The starting design is a 122-residue nanobody directed against a type II toxin-antitoxin system RelE/ParE family toxin from unclassified Bacteroidota. How it sits on the toxin is uncertain, because modeling gives it no reliable position. All structures and changes in binding described here are computed, not measured.

Target sequence: MVNSRIVKVKRQFDEQGREIVAYIRQKSEQNSQKFIYEVDKVTDQIKQTPKAFPQELNLPSKYNWYRFAIVMKSWKIVFKVTDKYLVFLSIVYAGRHPREVVKLRTSDYS

Starting nanobody: QVQLVESGGGSAQPGGSLRLSCAVSGSIHGPHRGGWFRQAPGKQRELVARISPSGGSTNYADSVKGRFTISRDNGWNTVYLQSNSLKPEDSAVYYCNVEFKRKLFYFYLDYWGQGTQVTVSS

Modelled complex:
Amino acid sequence: MVNSRIVKVKRQFDEQGREIVAYIRQKSEQNSQKFIYEVDKVTDQIKQTPKAFPQELNLPSKYNWYRFAIVMKSWKIVFKVTDKYLVFLSIVYAGRHPREVVKLRTSDYS
Amino acid sequence: QVQLVESGGGSAQPGGSLRLSCAVSGSIHGPHRGGWFRQAPGKQRELVARISPSGGSTNYADSVKGRFTISRDNGWNTVYLQSNSLKPEDSAVYYCNVEFKRKLFYFYLDYWGQGTQVTVSS
Repeated sequence: MVNSRIVKVKRQFDEQGREIVAYIRQKSEQNSQKFIYEVDKVTDQIKQTPKAFPQELNLPSKYNWYRFAIVMKSWKIVFKVTDKYLVFLSIVYAGRHPREVVKLRTSDYS
Repeated sequence: QVQLVESGGGSAQPGGSLRLSCAVSGSIHGPHRGGWFRQAPGKQRELVARISPSGGSTNYADSVKGRFTISRDNGWNTVYLQSNSLKPEDSAVYYCNVEFKRKLFYFYLDYWGQGTQVTVSS
């Protein structure tokens, strides 16, 4: 079953994406376009088979809601999947401290 | 990779016409807001004309109203600027600009061409 869920995008995800693109564009317009292409590709894969992606171990939950995907070996998308919703929560450098990942649960409840 | 290639610039006499074209290609394609800007030496870059993704809404700088017409093709491949009744003060480097909405994001990404020179002699 392909993408029967309601897709939501948190404001933080949008802001982080904008910041990453701006950062990359300062150094290389070509690399920023590659980043955009790769993010679009990965987010399409998430929409199609979200439960094929690994659980986010720093956000344990009873029903394995929180999962992640890696883009270009460097960037981490954290998302939430339930029966009804697919929620894009953040996109950040993959080496981000676990404390910052834990904060995503708090922002998700708001 | 998104690329914008301007063409149609060059020299014109006062009262003449030029048609600028901006070919839009690359890995991101689809509805975009199109635009033409210009920059004369020692001046800030200024908006000349903008066109909506559908082509149904346009906006012009006061200095070119009634003389310039922005248009586009149905497939988002080309943005045009028909520049009539040219004046020496229209001399500048003209830049194509497009703004794509990101797929999941709310922000837009803008891209710029390298520019094409328009020179109107006196």

Numbering runs sequentially along each chain and follows no antibody scheme. Residues belong to the binder unless marked as the target's. Each variant is made from the best design so far, the incumbent, and compared with it.

## Variant 1

Tyr111→Lys replaces an aromatic ring in CDR3, whose contacts are unknown, with a flexible, positively charged chain. Once it is introduced, the predicted interaction weakens. Neither design has a dependable pose to explain why, and the starting design stays.

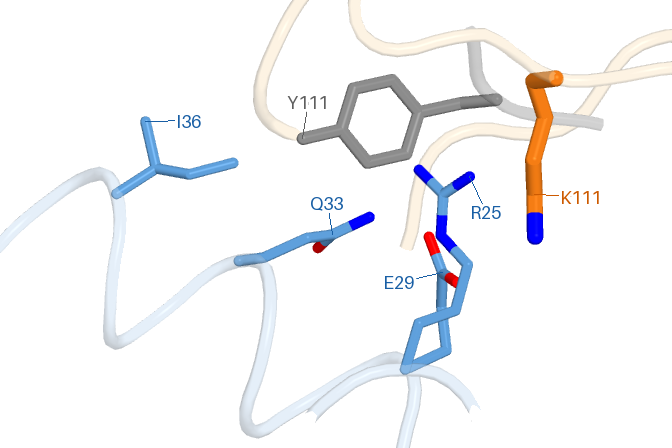
Tyr111→Lys near target Arg25, Glu29, Gln33 and Ile36, with the old side chain gray, the new one orange and target residues blue. Only one of the repeated predictions is pictured each time, with dashes for its possible hydrogen bonds; only those that persist from model to model count as bonds in the text.

## Variant 2

Ser27→Asn in CDR1 accompanies Asp110→Trp and Tyr111→Asn in CDR3, again at positions without assignable contacts. When these are modeled, the complex is destabilized. Its geometry remains unresolved, and no single substitution can be blamed.

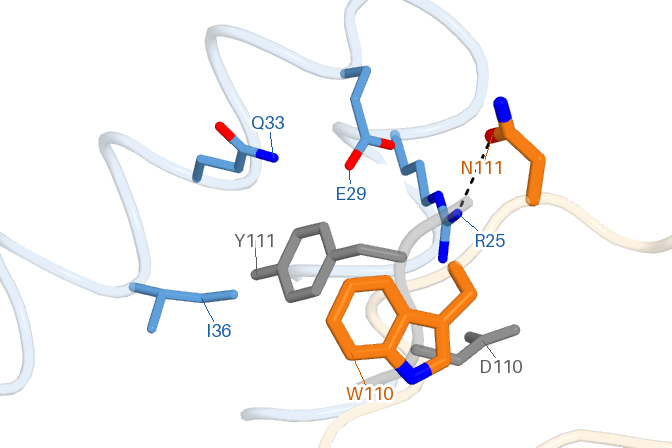
Asp110→Trp and Tyr111→Asn near target Arg25, Glu29, Gln33 and Ile36.

## Variant 3

Pro31→Tyr replaces a CDR1 proline with no known partner. Predicted affinity improves, and this variant becomes the incumbent. A defined pose emerges, with CDR3 against the target's helices, yet Tyr31 makes no consistent contact. The benefit may be indirect, perhaps from relieving proline's constraint on the loop backbone.

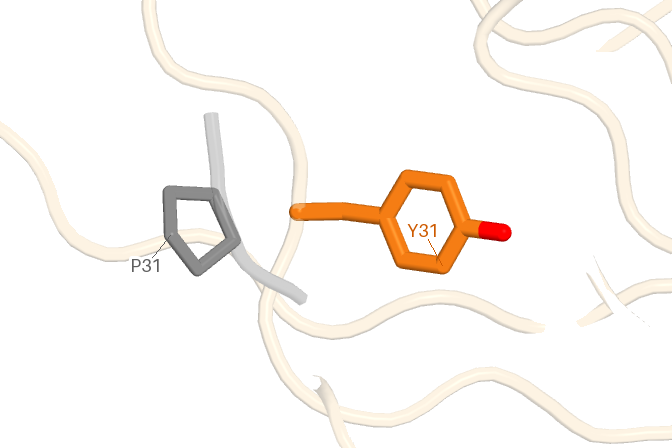
Pro31→Tyr, with the old binder laid onto the new pose and no target residue close enough to draw.

## Variant 4

Leu104→Tyr, Phe107→Ile and Tyr111→Thr all alter CDR3. Leu104 rests against target Val9, Thr43, Lys47 and Phe88; Phe107 covers target Asp14, Gly17, Arg18 and Val21; and Tyr111 meets target Gln33. With these substitutions, the binder likely ranks far below the incumbent. The pose becomes uncertain, possibly through crowding at 104 or the loss of the rings at 107 and 111.

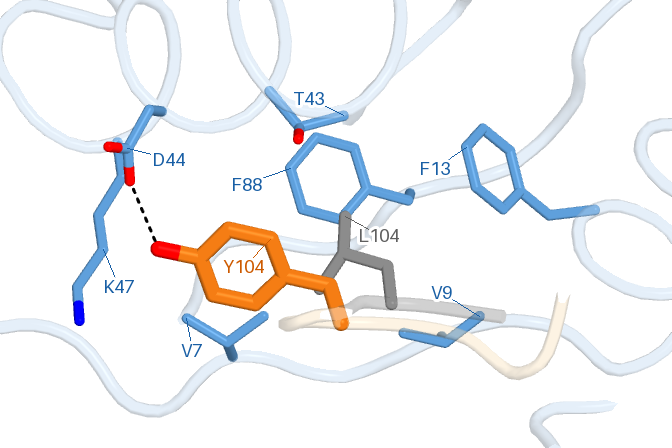
Leu104→Tyr near target Val9, Thr43, Lys47 and Phe88.

## Variant 5

Arg102→Ser joins Leu104→Ala and Phe107→Ile, shrinking three interface side chains. Arg102 lies against target Ile36 and forms a salt bridge with target Asp40. After these changes, the binder is expected to lose affinity relative to the incumbent. No reliable pose remains, and the effects of lost charge and lost bulk cannot be separated.

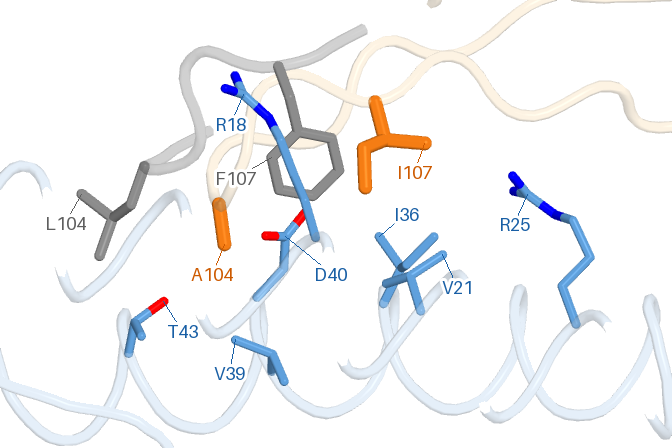
Leu104→Ala and Phe107→Ile near target Arg18, Val21, Asp40 and Thr43.

## Variant 6

Phe100→Leu, Leu104→Ala and Tyr106→Lys come together. Phe100 has no steady partner, Leu104 occupies the patch around target Thr43, and Tyr106 touches target Val9 and Asp14, bonding to the latter through its backbone. Once these are introduced, the predicted interaction strengthens greatly, and all three join Tyr31 in the incumbent.

Ala104 lies against target Asp40 and Thr43, with a backbone hydrogen bond to that aspartate. Lys106 preserves the tyrosine's contacts, and Leu100 remains unengaged. Elsewhere, Phe105 gains target Phe35 and Ile91, and Asp110 forms a salt bridge with target Arg25, while Arg102 loses its salt bridge and Leu109 leaves target Ile36. A smaller residue at 104 may let the loop settle closer, but alanine also appears in the weaker variant 5, so credit belongs to the combination.

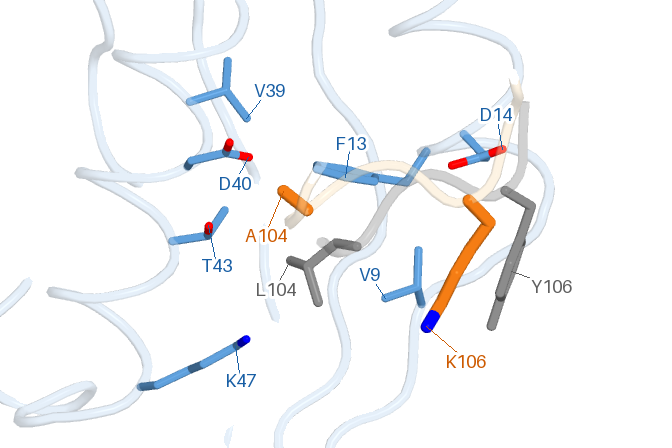
Leu104→Ala and Tyr106→Lys near target Val9, Asp14, Asp40 and Thr43.

## Variant 7

Arg102→Ser, now alone, shortens the side chain lying on target Ile36. When it is modeled, the complex is strongly destabilized. Ser102 and the Lys103 backbone both hydrogen-bond to target Asp40, but the Asp110 salt bridge disappears. The new bonds apparently cannot replace the packing of arginine's long chain or its charge.

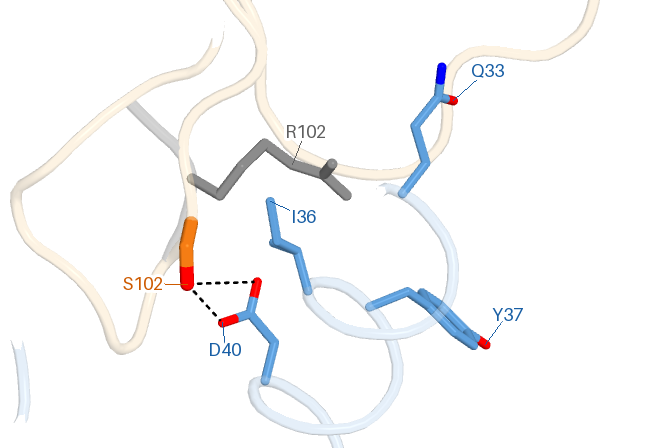
Arg102→Ser near target Gln33, Ile36, Tyr37 and Asp40.

## Variant 8

Pro53→Ser, at a noncontacting CDR2 position, accompanies Arg102→Ser and Phe105→Leu. Phe105 nestles among target Phe13, Gly17, Phe35, Val39 and Ile91. Predicted affinity is severely compromised. The pose shifts, Leu105 reaches only target Phe13 and Gly17, and Lys106 loses its backbone bond. Poorer hydrophobic packing may contribute, although Arg102→Ser is already costly alone.

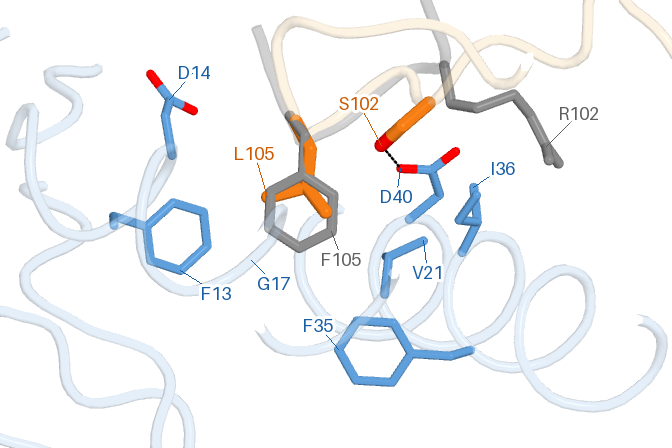
Phe105→Leu and Arg102→Ser near target Phe13, Gly17, Phe35 and Asp40.

## Variant 9

Phe105→Leu is made by itself in that hydrophobic pocket. With it, the binder likely ranks far below the incumbent. No trustworthy pose survives, suggesting that a smaller, branched side chain cannot fill the space that the flat ring occupies.

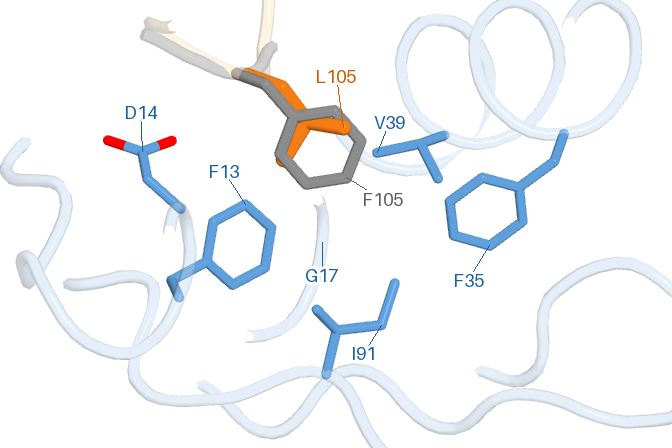
Phe105→Leu near target Phe13, Phe35, Val39 and Ile91.

## Variant 10

Phe105→Tyr keeps the ring in the same position and adds a hydroxyl. After this substitution, the binder is expected to show a large loss in affinity. Its placement is again uncertain. The pocket probably offers the hydroxyl neither room nor a hydrogen-bonding partner.

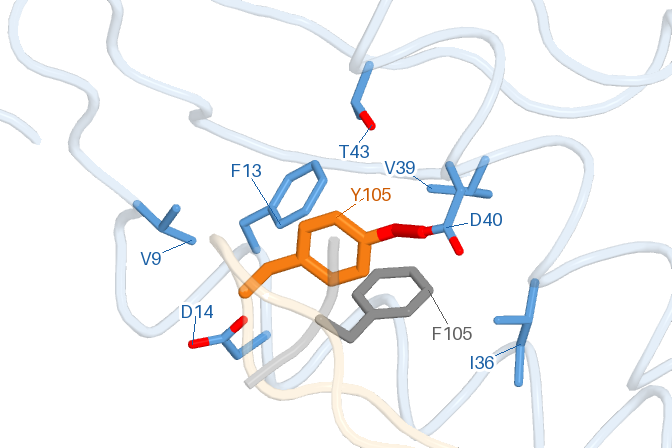
Phe105→Tyr near target Val9, Phe13, Ile36 and Val39.

## Variant 11

Pro53→Ser and Lys101→Arg, at positions without steady contacts, accompany Phe105→Leu in the pocket. Once they are introduced, the predicted interaction weakens sharply and the pose is unresolved. Losing Phe105 could account for this, and the other changes provide no rescue.

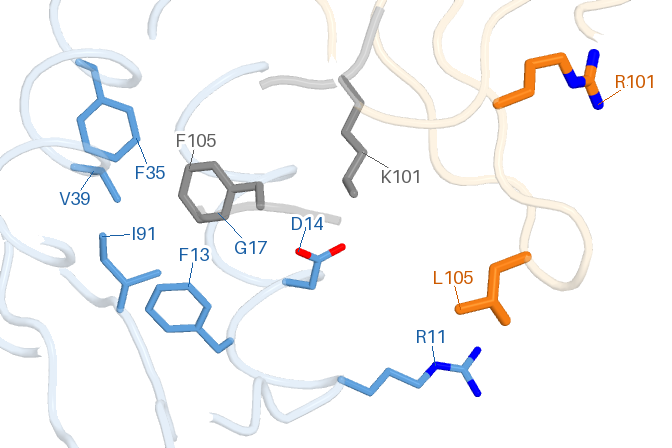
Phe105→Leu and Lys101→Arg, laid onto the incumbent's pose, near target Arg11, Phe13, Phe35 and Ile91.

## Variant 12

Leu109→Ile moves the branch point of a side chain touching target Val21. When it is modeled, the complex is greatly destabilized. Ile109 meets target Ile36 instead. Arg102 regains its salt bridge, but Asp110 loses its own, and Val2 loses a backbone bond to target Gln33. Branching nearer the backbone may displace this end of the loop.

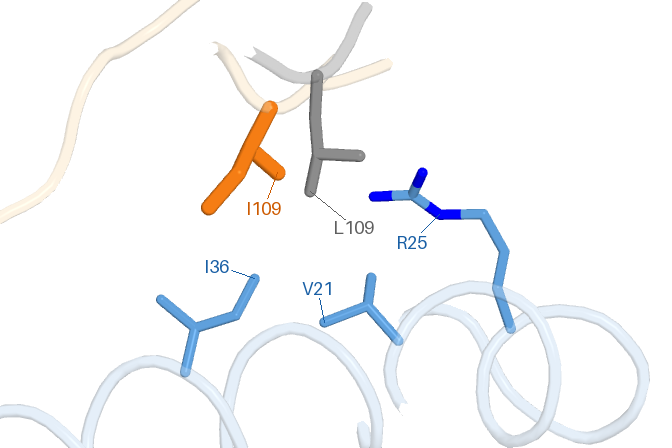
Leu109→Ile near target Val21, Arg25 and Ile36.

## Variant 13

Ala104→Ser, Phe107→Val and Leu109→Ile alter contacts around target Asp40, Arg18 and Val21, respectively. Computed affinity is heavily compromised. Ser104 adds a hydrogen bond to target Asp40, but the pose shifts, Ile109 only grazes the surface, and positions 106 and 107 lose their backbone bonds to target Asp14. The added bond seems insufficient to offset this rearrangement, although serine's own effect is not isolated.

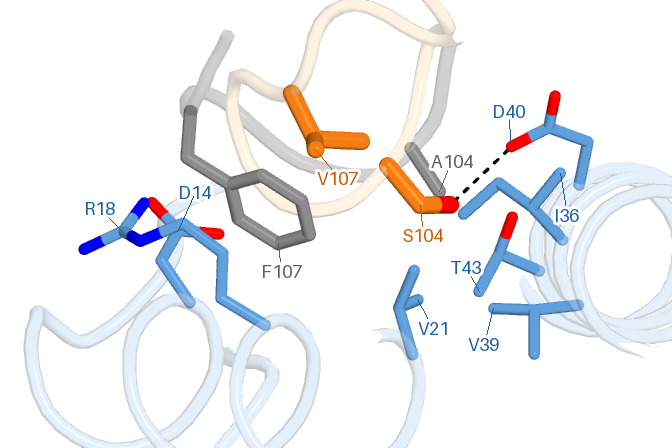
Ala104→Ser and Phe107→Val near target Asp14, Arg18, Ile36 and Asp40.

## Variant 14

Leu109→Val shortens the residue facing target Val21. With valine, the binder likely ranks far below the incumbent. Like isoleucine, it contacts target Ile36 instead, and here both Val2 and Phe107 lose their backbone bonds. Both replacements branch at the beta carbon, which suggests that leucine's shape matters beyond its hydrophobicity.

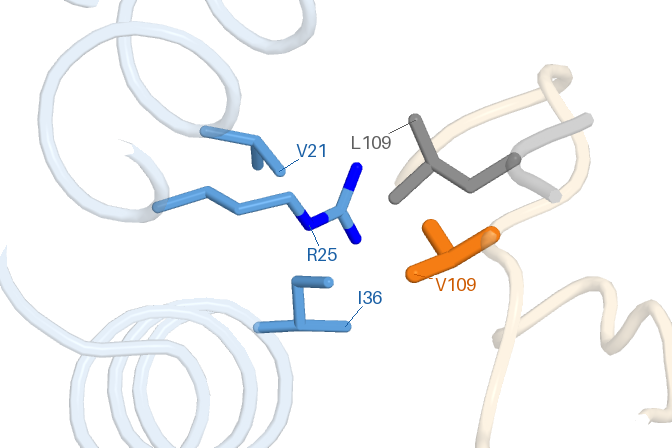
Leu109→Val near target Val21, Arg25 and Ile36.

## Variant 15

Tyr108→Gly removes a side chain at a position that only brushes target Arg18. After this change, predicted affinity falls steeply. The binder shifts, and Val2 and Ala104 lose their backbone bonds. Tyrosine's slight contact does not explain so large an effect; it may support a loop shape that flexible glycine cannot hold.

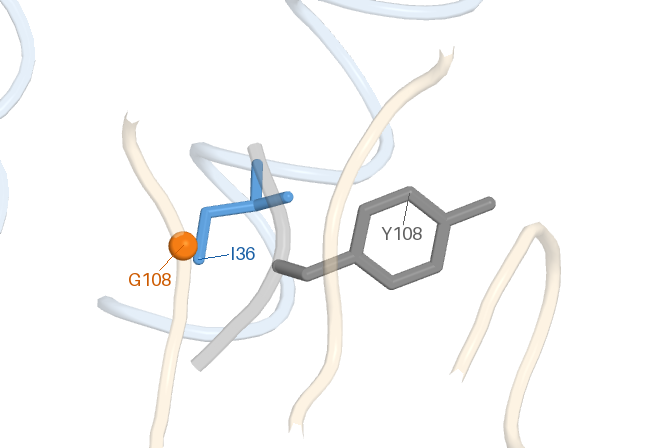
Tyr108→Gly near target Ile36, with the old binder laid onto the new pose.

## Variant 16

Asp110→Asn neutralizes a residue that holds target Arg25 through a salt bridge and a backbone hydrogen bond. Once it is introduced, the modeled interaction weakens greatly. Asn110 scarcely reaches the arginine, Leu109 leaves target Val21, and Val2 and Phe107 lose their backbone bonds. Because the two side chains are similar in size, charge is the likely cause.

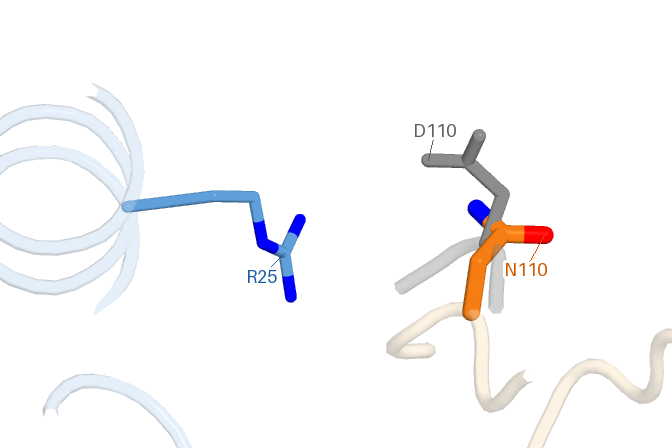
Asp110→Asn beside target Arg25.

## Variant 17

Phe107→Leu replaces a residue that covers target Asp14, Gly17 and Arg18 and bonds to that aspartate through its backbone. When it is modeled, the complex is strongly destabilized. Leu107 touches target Arg18 and Val21 without the backbone bond, and Ala104 loses its packing, although Lys106 gains a salt bridge to target Asp14. The flat ring probably suits the helix surface left open by the glycine.

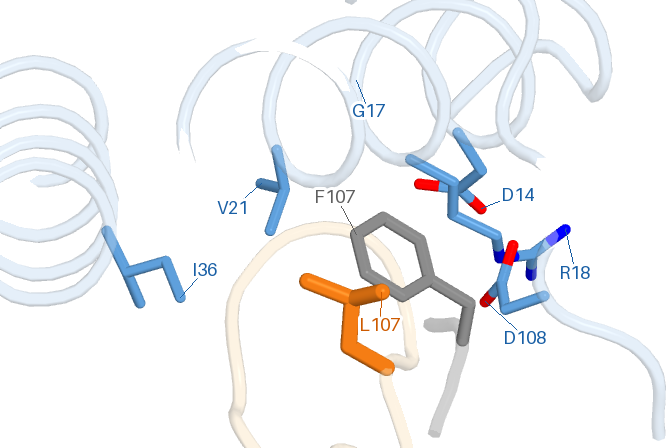
Phe107→Leu near target Asp14, Gly17, Arg18 and Val21.

## Variant 18

Lys103→Pro replaces a residue that lies along target Asp40 and Asp44 and forms a salt bridge with the latter. Predicted affinity is severely compromised, and no dependable pose remains. Proline both removes the charge and restricts the backbone, and either could be responsible.

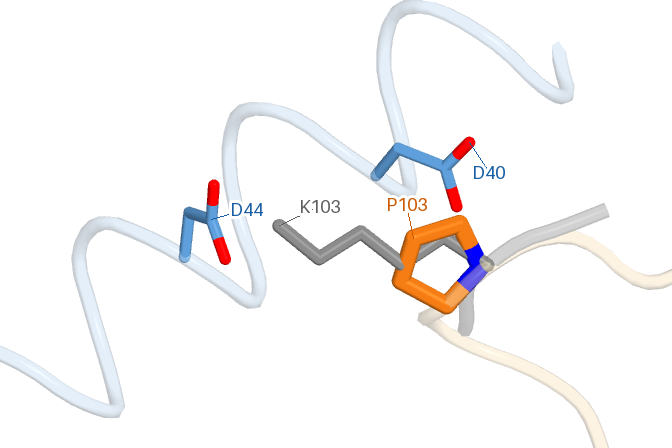
Lys103→Pro near target Asp40 and Asp44.

## The final design

Variant 6 is the best overall, carrying Pro31→Tyr, Phe100→Leu, Leu104→Ala and Tyr106→Lys. It is predicted to bind far better than the starting design, with moderate confidence in its interface.

Final sequence: QVQLVESGGGSAQPGGSLRLSCAVSGSIHGYHRGGWFRQAPGKQRELVARISPSGGSTNYADSVKGRFTISRDNGWNTVYLQSNSLKPEDSAVYYCNVELKRKAFKFYLDYWGQGTQVTVSS

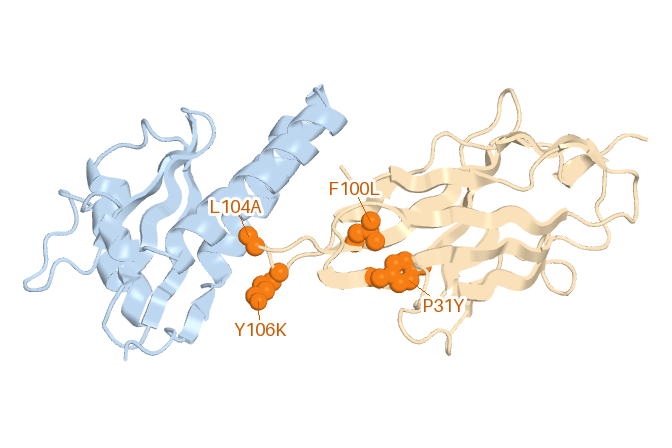
The final complex, with the target pale blue, the binder pale orange and side chains that differ from the start as orange spheres.

The predictions favor an interface carried by CDR3. At its center, they prefer phenylalanine at 105, among target Phe13, Phe35, Val39 and Ile91, another phenylalanine at 107, over target Gly17, and leucine at 109, against target Val21. Complementary charges flank this core, with Lys103 pairing with target Asp44 and Asp110 with target Arg25, while Arg102 lends its long side chain to target Ile36.

Backbone hydrogen bonds tie position 104 to target Asp40, positions 106 and 107 to target Asp14, and framework Val2 to target Gln33, which Gln1 and Tyr111 also touch. Ala104 and Lys106 are favored in combination with Leu100, and tyrosines at 31 and 108 are favored despite little direct contact.

The models disfavor shrinking either phenylalanine, adding a hydroxyl at 105, beta branching at 109, neutralizing 110, and placing serine at 102, proline at 103 or glycine at 108. A new hydrogen bond or salt bridge is not expected to help this binder if it comes at the cost of the loop's existing fit.